Designing a minibinder against DNA polymerase III subunit beta

A protein surface that mixes exposed hydrophobic side chains with charged ones poses an awkward problem: a binder has to cover the greasy parts without stripping water from polar groups and leaving them unpaired. This site on DNA polymerase III subunit beta, from the Patescibacteria group, was such a surface.

Target sequence, possibly one domain of the protein: MTKINQTIKNLKKYNPEKIILFGSYAWGKPTEDSDIDILIIKKTKKNPYKRIPEARKYLHGINHAFDILVMNPEEVKKRLILGDSFIEEIIKKGRILYGSAK

Starting minibinder, 87 residues: GYREFLAKQERFLSPNRRKKMAAVLEKGEKASSKEIREFAASIAASMGAVLAEAEKLSEEERLELYYEAMLELRSAAFDLKKMLEAQ

A model of the two together, with the target as the first chain:
């Protein structure tokens, strides 16, 4: 099972709305030193800095470095309205690993 | 929310510097080398200001500020990388 497939399997237990791969693993040329960059979209009211440790627990045991963002759907919408090109690139060019628009 | 985060960022950069950063972002890949260097300098200045402001905050407020600042920095660094790749 690839590290990406294992990542999907584990993060589904966190019960997100969507998991999106971005960065070099989605659209670039990753190296062994490249982080696996993931945006997790999850309905939650928790303080953002508490969300990342919570999600990261599900990745324990996968021997790789992860760069994780956890945003609720409203936060994503607000960033897109404001024209945040980083979030825009993730949504437009990222690889959806789990979840759908419905 | 996010508007409140943007207001907090204004505490760390002069209005003139924020205006210059926005103008460079609008140019994107057309930005000159000098404009790109000034954009990078503004990122560094913003980080310094965030650290100085954090000294005045409670631990929970400080962690929230760091998370918000880190997301904004990551967005700015992404833009900087795109501009550099276009050179």
């Amino acid at each position: 099972m690839t590290k990406i497939n294992q990542t999907i399997k584990n993060l589904k237990k966190y019960n997100p709305e969507k998991i999106i791969l971005f960065g070099s693993y989605a659209w670039g040329k990753p190296t062994e030193d490249s982080d696996i960059d993931i945006l997790i979209i999850k309905k939650t009211k928790k303080n953002p800095y508490k969300r990342i440790p919570e999600a990261r627990k599900y990745l324990h045991g996968i021997n790789h470095a992860f760069d994780i963002l956890v945003m609720n759907p409203e936060e994503v919408k607000k960033r897109l309205i404001l024209g945040d090109s980083f979030i825009e690139e993730i949504i437009k060019k990222g690889r959806i690993l789990y979840g759908s628009a419905k | 929310g996010y508007r409140e985060f943007l207001a907090k960022q204004e505490r760390f950069l002069s209005p003139n510097r924020r205006k210059k950063m926005a103008a460079v972002l609008e140019k994107g890949e057309k930005a000159s080398s000098k404009e790109i260097r000034e954009f990078a300098a503004s990122i560094a200045a913003s980080m310094g200001a965030v650290l100085a402001e954090a000294e005045k905050l409670s631990e929970e407020e400080r962690l929230e500020l760091y998370y918000e600042a880190m997301l904004e920095l990551r967005s700015a660094a992404f833009d900087l990388k795109k501009m550099l790749e276009a050179q």

Every structure and verdict here came from computed predictions of the interface, with no affinity measured. The starting design could not be placed on the target with confidence. At each step, a script made changes to the template, meaning the best design up to that point.

1. G1E, in the loop at the binder's N-terminus, was predicted to be neutral. Glutamate added a negative charge where there had been no side chain, but neither version had a reliable binding mode, so there were no contacts to compare. The starting design remained the template.

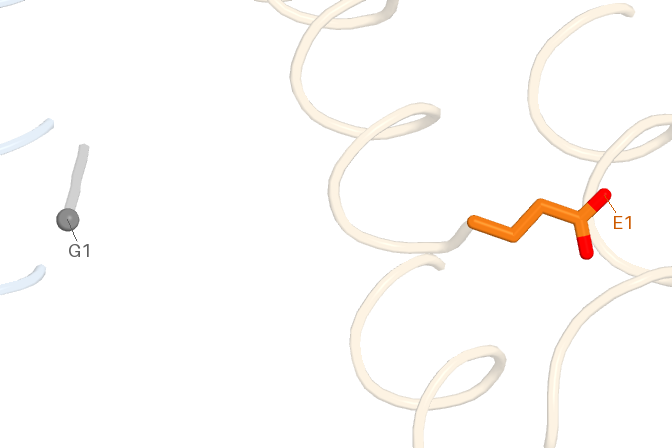
G1E with the old binder laid onto the new pose, in the close-up colours of gray for the old side chain, orange for the new and blue for target residues, none of which is near enough to draw here. In every panel, a dashed line is a polar contact in that particular model; some don't hold up in repeat predictions, and the text doesn't count them.

2. A44I in helix 3 and L63N in helix 4 together made no appreciable difference to predicted binding. One change added hydrophobic bulk and the other replaced a hydrophobic side chain with a polar amide. The binder's position stayed uncertain, and neither was kept.

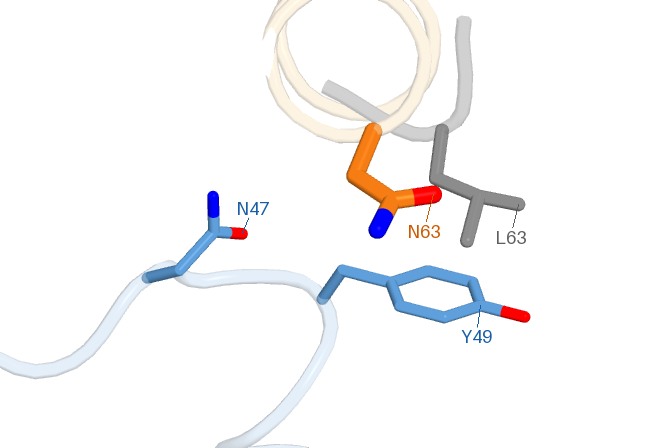
Binder change L63N with target Asn47 and Tyr49.

3. E72D and S75A, both in helix 4, were predicted to be neutral as a pair. They shortened an acidic side chain and removed a nearby hydroxyl. With the complex still poorly defined, this said little about either position, and the template stayed as it was.

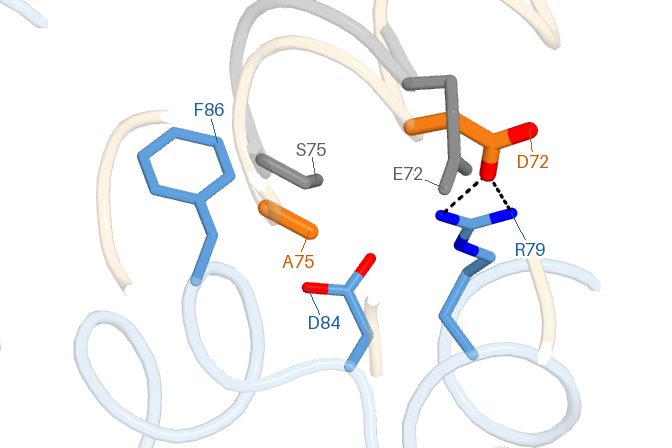
Binder changes S75A and E72D with target Arg79, Asp84 and Phe86.

4. A7G in helix 1 and F78H in helix 4 gave a predicted gain. The binder now had a credible placement, with its His78 lying against target Ser85, Phe86 and Glu89 and hydrogen bonding to Ser85 and Glu89. Histidine offers a flat ring, as phenylalanine does, but adds nitrogens that plausibly suited this partly polar patch. Binder Gly7 made no consistent target contact, although the paired changes did not allow the credit to be divided. Both entered the template.

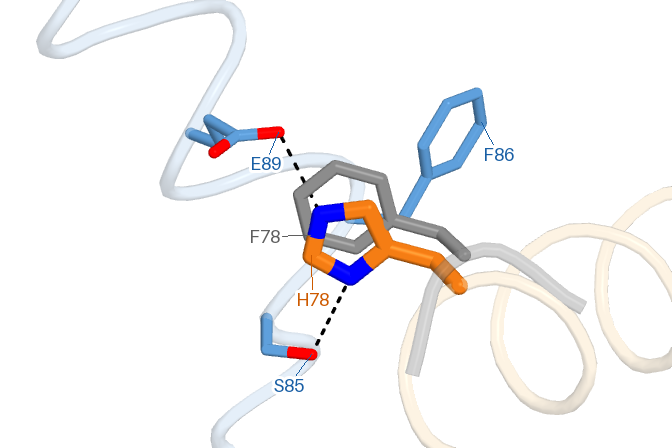
Binder change F78H with target Ser85, Phe86 and Glu89.

5. E64L, in helix 4, was predicted to bind more tightly. Binder Glu64 had rested against target Asn47 and Pro48 and hydrogen bonded to Asn47. Leucine gave up that bond but extended the packing to target Tyr49. Binder Tyr67 also came against Tyr49, while losing its hydrogen bond to the backbone of target Val70. Covering the proline and tyrosine rings with a nonpolar side chain was apparently worth more than the polar contacts surrendered. Leu64 was carried forward.

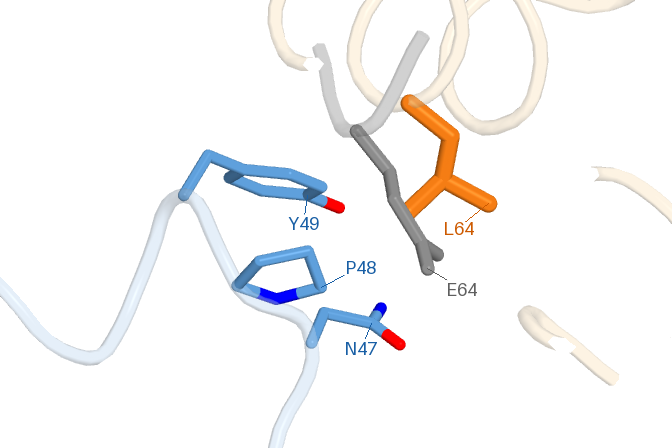
Binder change E64L with target Asn47, Pro48 and Tyr49.

6. L63R, at the neighbouring position in helix 4, was predicted to be deleterious. Arginine still lay against target Tyr49, as leucine had, but binder Tyr67 lost its contact with that ring and binder Tyr2 came away from target Pro48. A long, charged side chain may have disturbed the packing around it. The template kept Leu63.

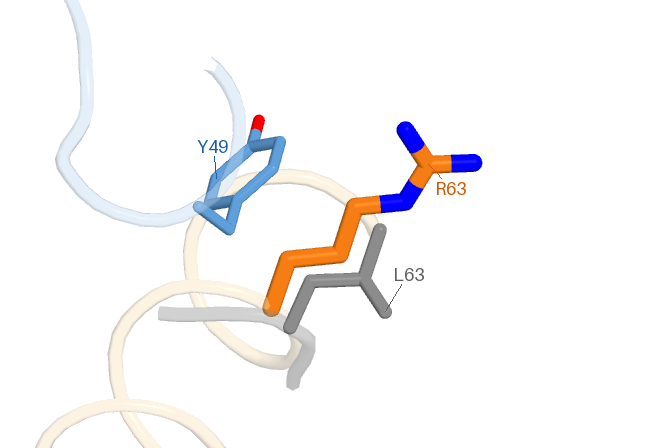
Binder change L63R with target Tyr49.

7. R17T in helix 2 and S75A in helix 4 produced a large predicted loss. The binder could no longer be placed reliably. In the template, binder Arg17 had no consistent partner on the target, whereas binder Ser75 hydrogen bonded to target Asp84. Alanine has no hydroxyl to offer a carboxylate, which made S75A the likelier cause, though it was not tested alone. Both changes were dropped.

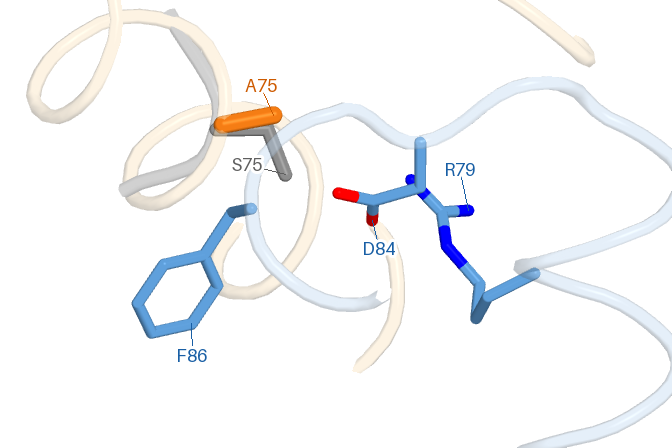
Binder change S75A with target Arg79, Asp84 and Phe86.

8. With L64Q and H78F, both in helix 4, the design was expected to be a weaker binder. Gln64 hydrogen bonded to target Asn47 but no longer covered Tyr49. Phe78 preserved the packing against target Ser85, Phe86 and Glu89 without histidine's hydrogen bonds. Elsewhere, binder Glu60 lost its bond to Asn47 and binder Glu68 its salt bridge to target Arg79, while binder Tyr67 regained the backbone of target Val70. Either change could have contributed, and neither was retained.

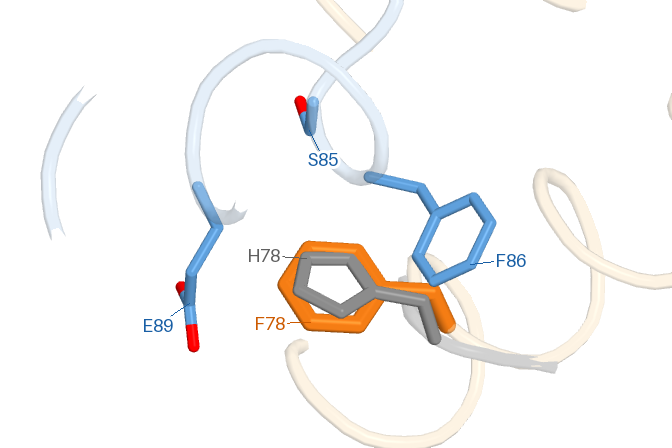
Binder change H78F with target Ser85, Phe86 and Glu89.

9. The helix 4 variant with E60L and L64M was predicted to bind worse. Binder position 60 exchanged a hydrogen bond to target Asn47 for packing against Tyr49, while Met64 only grazed Asn47 and left Pro48 and Tyr49. Binder Tyr67 traded its Tyr49 contact for a bond to the backbone of target Val70, and binder Glu10 lost a salt bridge to target Lys78. Flexible methionine may have fitted less well than branched leucine, suggesting that shape mattered as well as hydrophobicity. The template was unchanged.

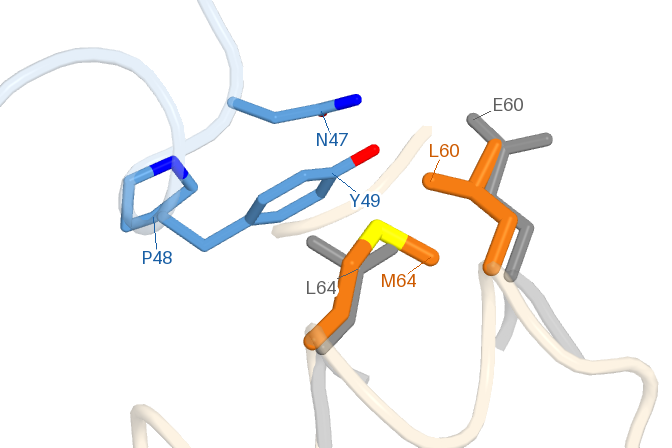
Binder changes L64M and E60L with target Asn47, Pro48 and Tyr49.

10. R3K in helix 1 and L63A in helix 4 were predicted to be deleterious. Lysine kept the charge of binder Arg3 but not its salt bridge to target Glu74, and Ala63 still touched target Tyr49 with a much smaller side chain. Binder Tyr2 and Glu60 lost their contacts with target Pro48 and Asn47, respectively. Gains from binder Tyr67 to the backbone of target Val70, and from binder Met70 to target Leu69, seemingly did not compensate. The pair was discarded.

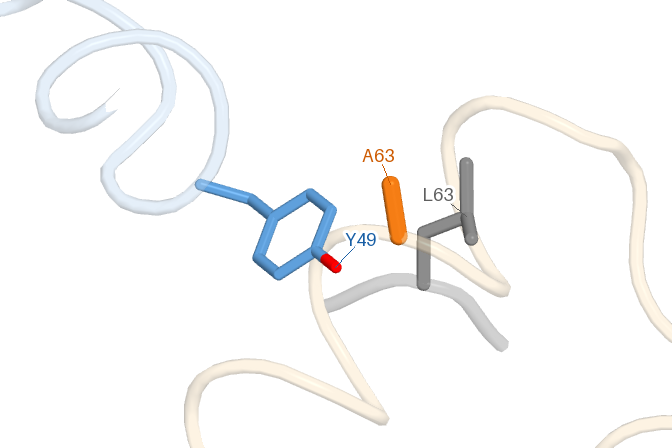
Binder change L63A with target Tyr49.

11. L63H and S75H, both in helix 4, gave a design predicted to bind far more weakly. No dependable complex remained to inspect. In the template, binder Leu63 lay against target Tyr49 and binder Ser75 bonded to target Asp84. An imidazole ring could have been too polar at the first position or too bulky at the second, but those possibilities could not be separated. Neither change was adopted.

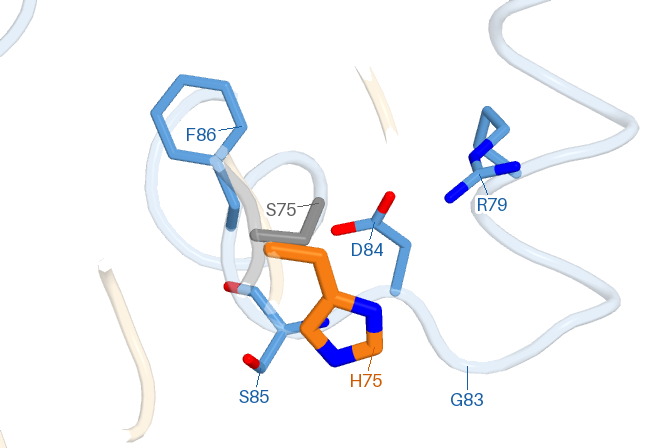
Binder change S75H with target Arg79, Gly83, Asp84, Ser85 and Phe86.

12. L63Q with H78F, again in helix 4, brought a large predicted loss. The binding mode became uncertain. The changes put an amide where leucine had met target Tyr49 and removed the ring nitrogens that bonded to target Ser85 and Glu89. Phe78 had been compatible with a defined complex in step 8, so the larger loss may have reflected Gln63 or the combination. The template stood.

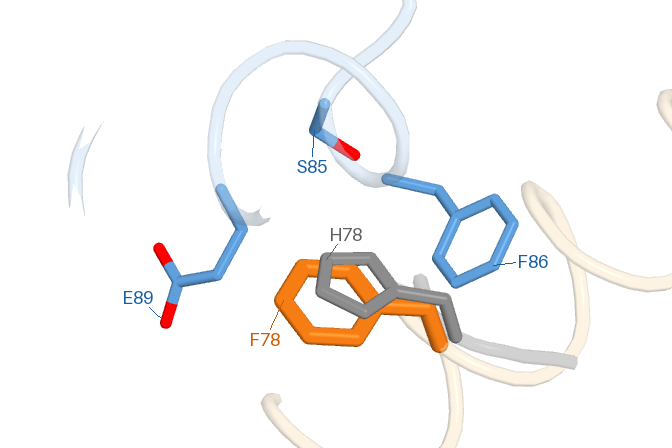
Binder change H78F alongside target Ser85, Phe86 and Glu89.

13. With Y2F in helix 1 and R74M in helix 4, the design was predicted to bind more weakly. Binder Phe2 only brushed target Pro48, where tyrosine had made fuller contact. Met74 preserved arginine's packing against target Leu69 and Phe86 but could not form its salt bridge to target Asp67. Arginine probably suited that spot because it combines a hydrocarbon stem with a charged tip, though Y2F may also have contributed. Both changes were set aside.

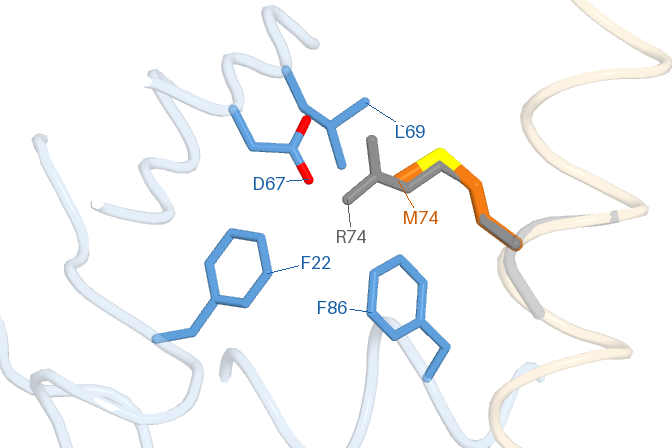
Binder change R74M with target Phe22, Asp67, Leu69 and Phe86.

14. R18D in helix 2 and E60W in helix 4 were predicted to be strongly deleterious. Binder Arg18 had sat near the like charge of target Arg79, so an acid there might have seemed helpful, but it had also rested against target Leu82. Binder Glu60 had hydrogen bonded to target Asn47. Lost packing or tryptophan's bulk could have been responsible, although the variant gave no trustworthy structure in which to check. It was not kept.

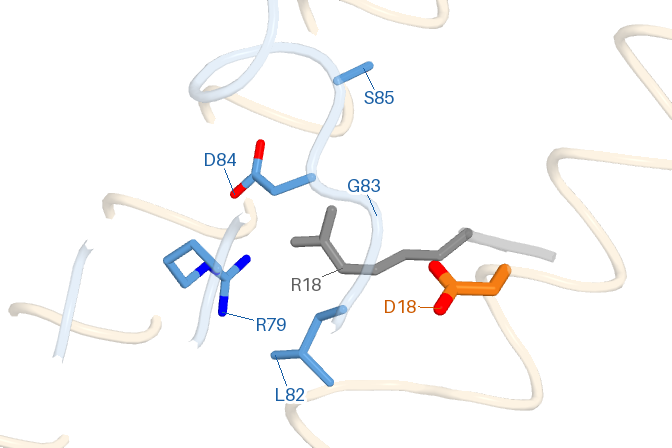
Binder change R18D with target Arg79, Leu82, Gly83, Asp84 and Ser85.

15. L64E and K81E, both in helix 4, resulted in a predicted loss. Binder Glu64 hydrogen bonded to target Asn47 and still touched Tyr49, but left Pro48. Binder Tyr2 also left Pro48, and binder Glu10 lost its salt bridge to target Lys78. Position 81 had no consistent target contact with either charge. Read alongside step 5, this pointed to the removal of leucine as the probable cause. The template kept Leu64 and Lys81.

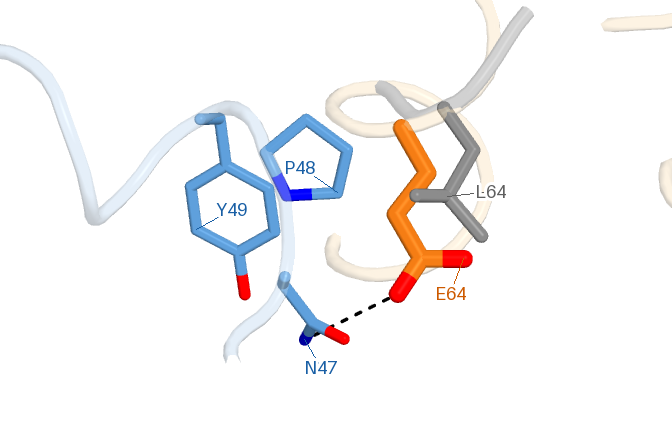
Binder change L64E with target Asn47, Pro48 and Tyr49.

16. S32K in a loop and E72D in helix 4 produced a large predicted gain. The local contacts did not explain it: binder position 32 had no regular target partner before or after, and Asp72 formed a salt bridge to target Arg79 just as Glu72 had. The binder shifted, however. Its Arg11 now lay against target Pro53 and made a backbone hydrogen bond to Arg56, and its Phe12 met target Tyr49. Binder Arg18 no longer sat close to the positive Arg79, while binder Tyr2 and Glu10 lost target Pro48 and Lys78. The new seating plausibly supplied the benefit, but neither change could be credited alone. Both joined the template.

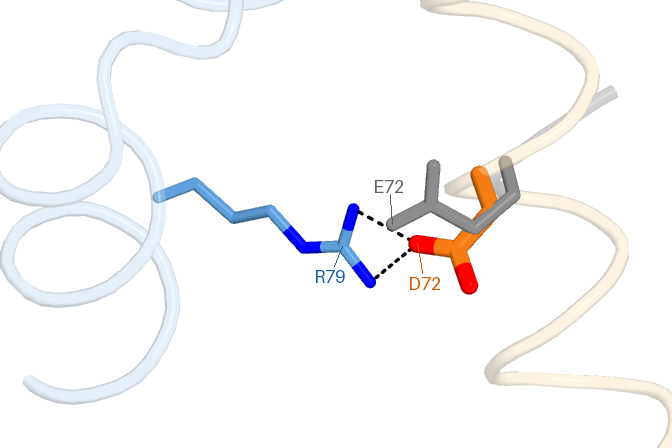
Binder change E72D with target Arg79.

17. R11E in a loop and R17T in helix 2 were predicted to be neutral. Binder Glu11 kept the backbone hydrogen bond to target Arg56 but lost arginine's packing against Tyr49 and Pro53. Binder Arg17, which in this template formed salt bridges to target Asp37 and Asp67, gave way to a threonine hydrogen bonded to Asp67. Binder Leu71 took over from Arg74 against target Leu69. The contacts did not make clear why these losses cost so little. The template was retained.

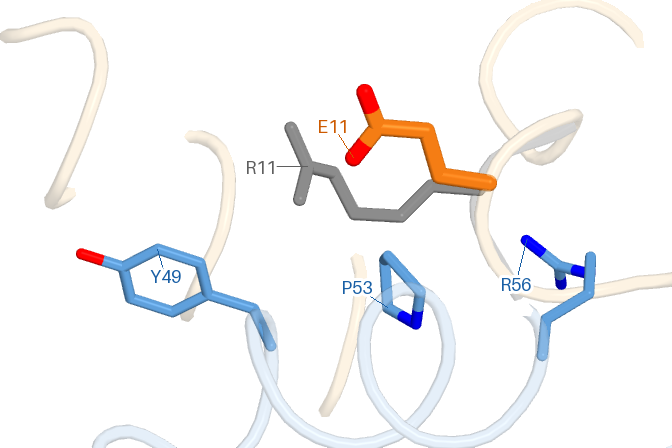
Binder change R11E with target Tyr49, Pro53 and Arg56.

The best design overall came from step 16. It carried A7G, S32K, E64L, E72D and F78H, and was expected to be a far stronger binder than the starting design.

Final sequence: GYREFLGKQERFLSPNRRKKMAAVLEKGEKAKSKEIREFAASIAASMGAVLAEAEKLSEEERLLLYYEAMLDLRSAAHDLKKMLEAQ

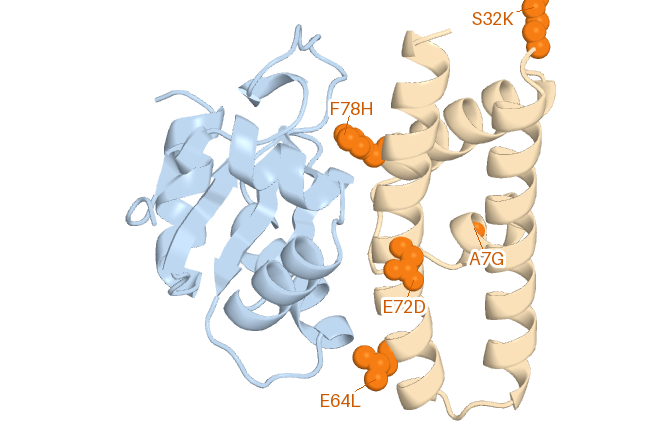
The whole final complex, with the target in pale blue, the binder in pale orange and the side chains that differ from the start as orange spheres.

Taken together, the predictions favored a binder whose helix 4 matched the changing chemistry of the surface beneath it. At one end, binder Leu63, Leu64 and Tyr67, helped by Glu60 and the loop residue Phe12, covered the patch formed by target Pro48 and Tyr49. Leucine had the clearest support, since single changes favored it over arginine at position 63 and over glutamate at 64. Once a binding mode was established, every variant that replaced either leucine was predicted to bind worse, though most carried a second change.

Further along the helix, the predictions favored specific polar partners: an acid at binder position 72 for target Arg79, arginine at 74 for target Asp67 and the adjoining Leu69 and Phe86, a small hydroxyl at 75 for target Asp84, and histidine at 78 for target Ser85, Phe86 and Glu89. These preferences rested on paired changes and were less certain. Binder Glu68, Asp79 and Lys82 added polar contacts but were never varied. Outside helix 4, binder Ser14 and Asn16 bonded to target Asp35, while Arg11 and Arg17 could be replaced together at little predicted cost.

The predictions argued against polar or charged replacements for the two leucines, against removing the hydroxyl or adding bulk at position 75, and against purely hydrophobic substitutes at 74 and 78, which could keep the packing but left the target's polar groups without those partners.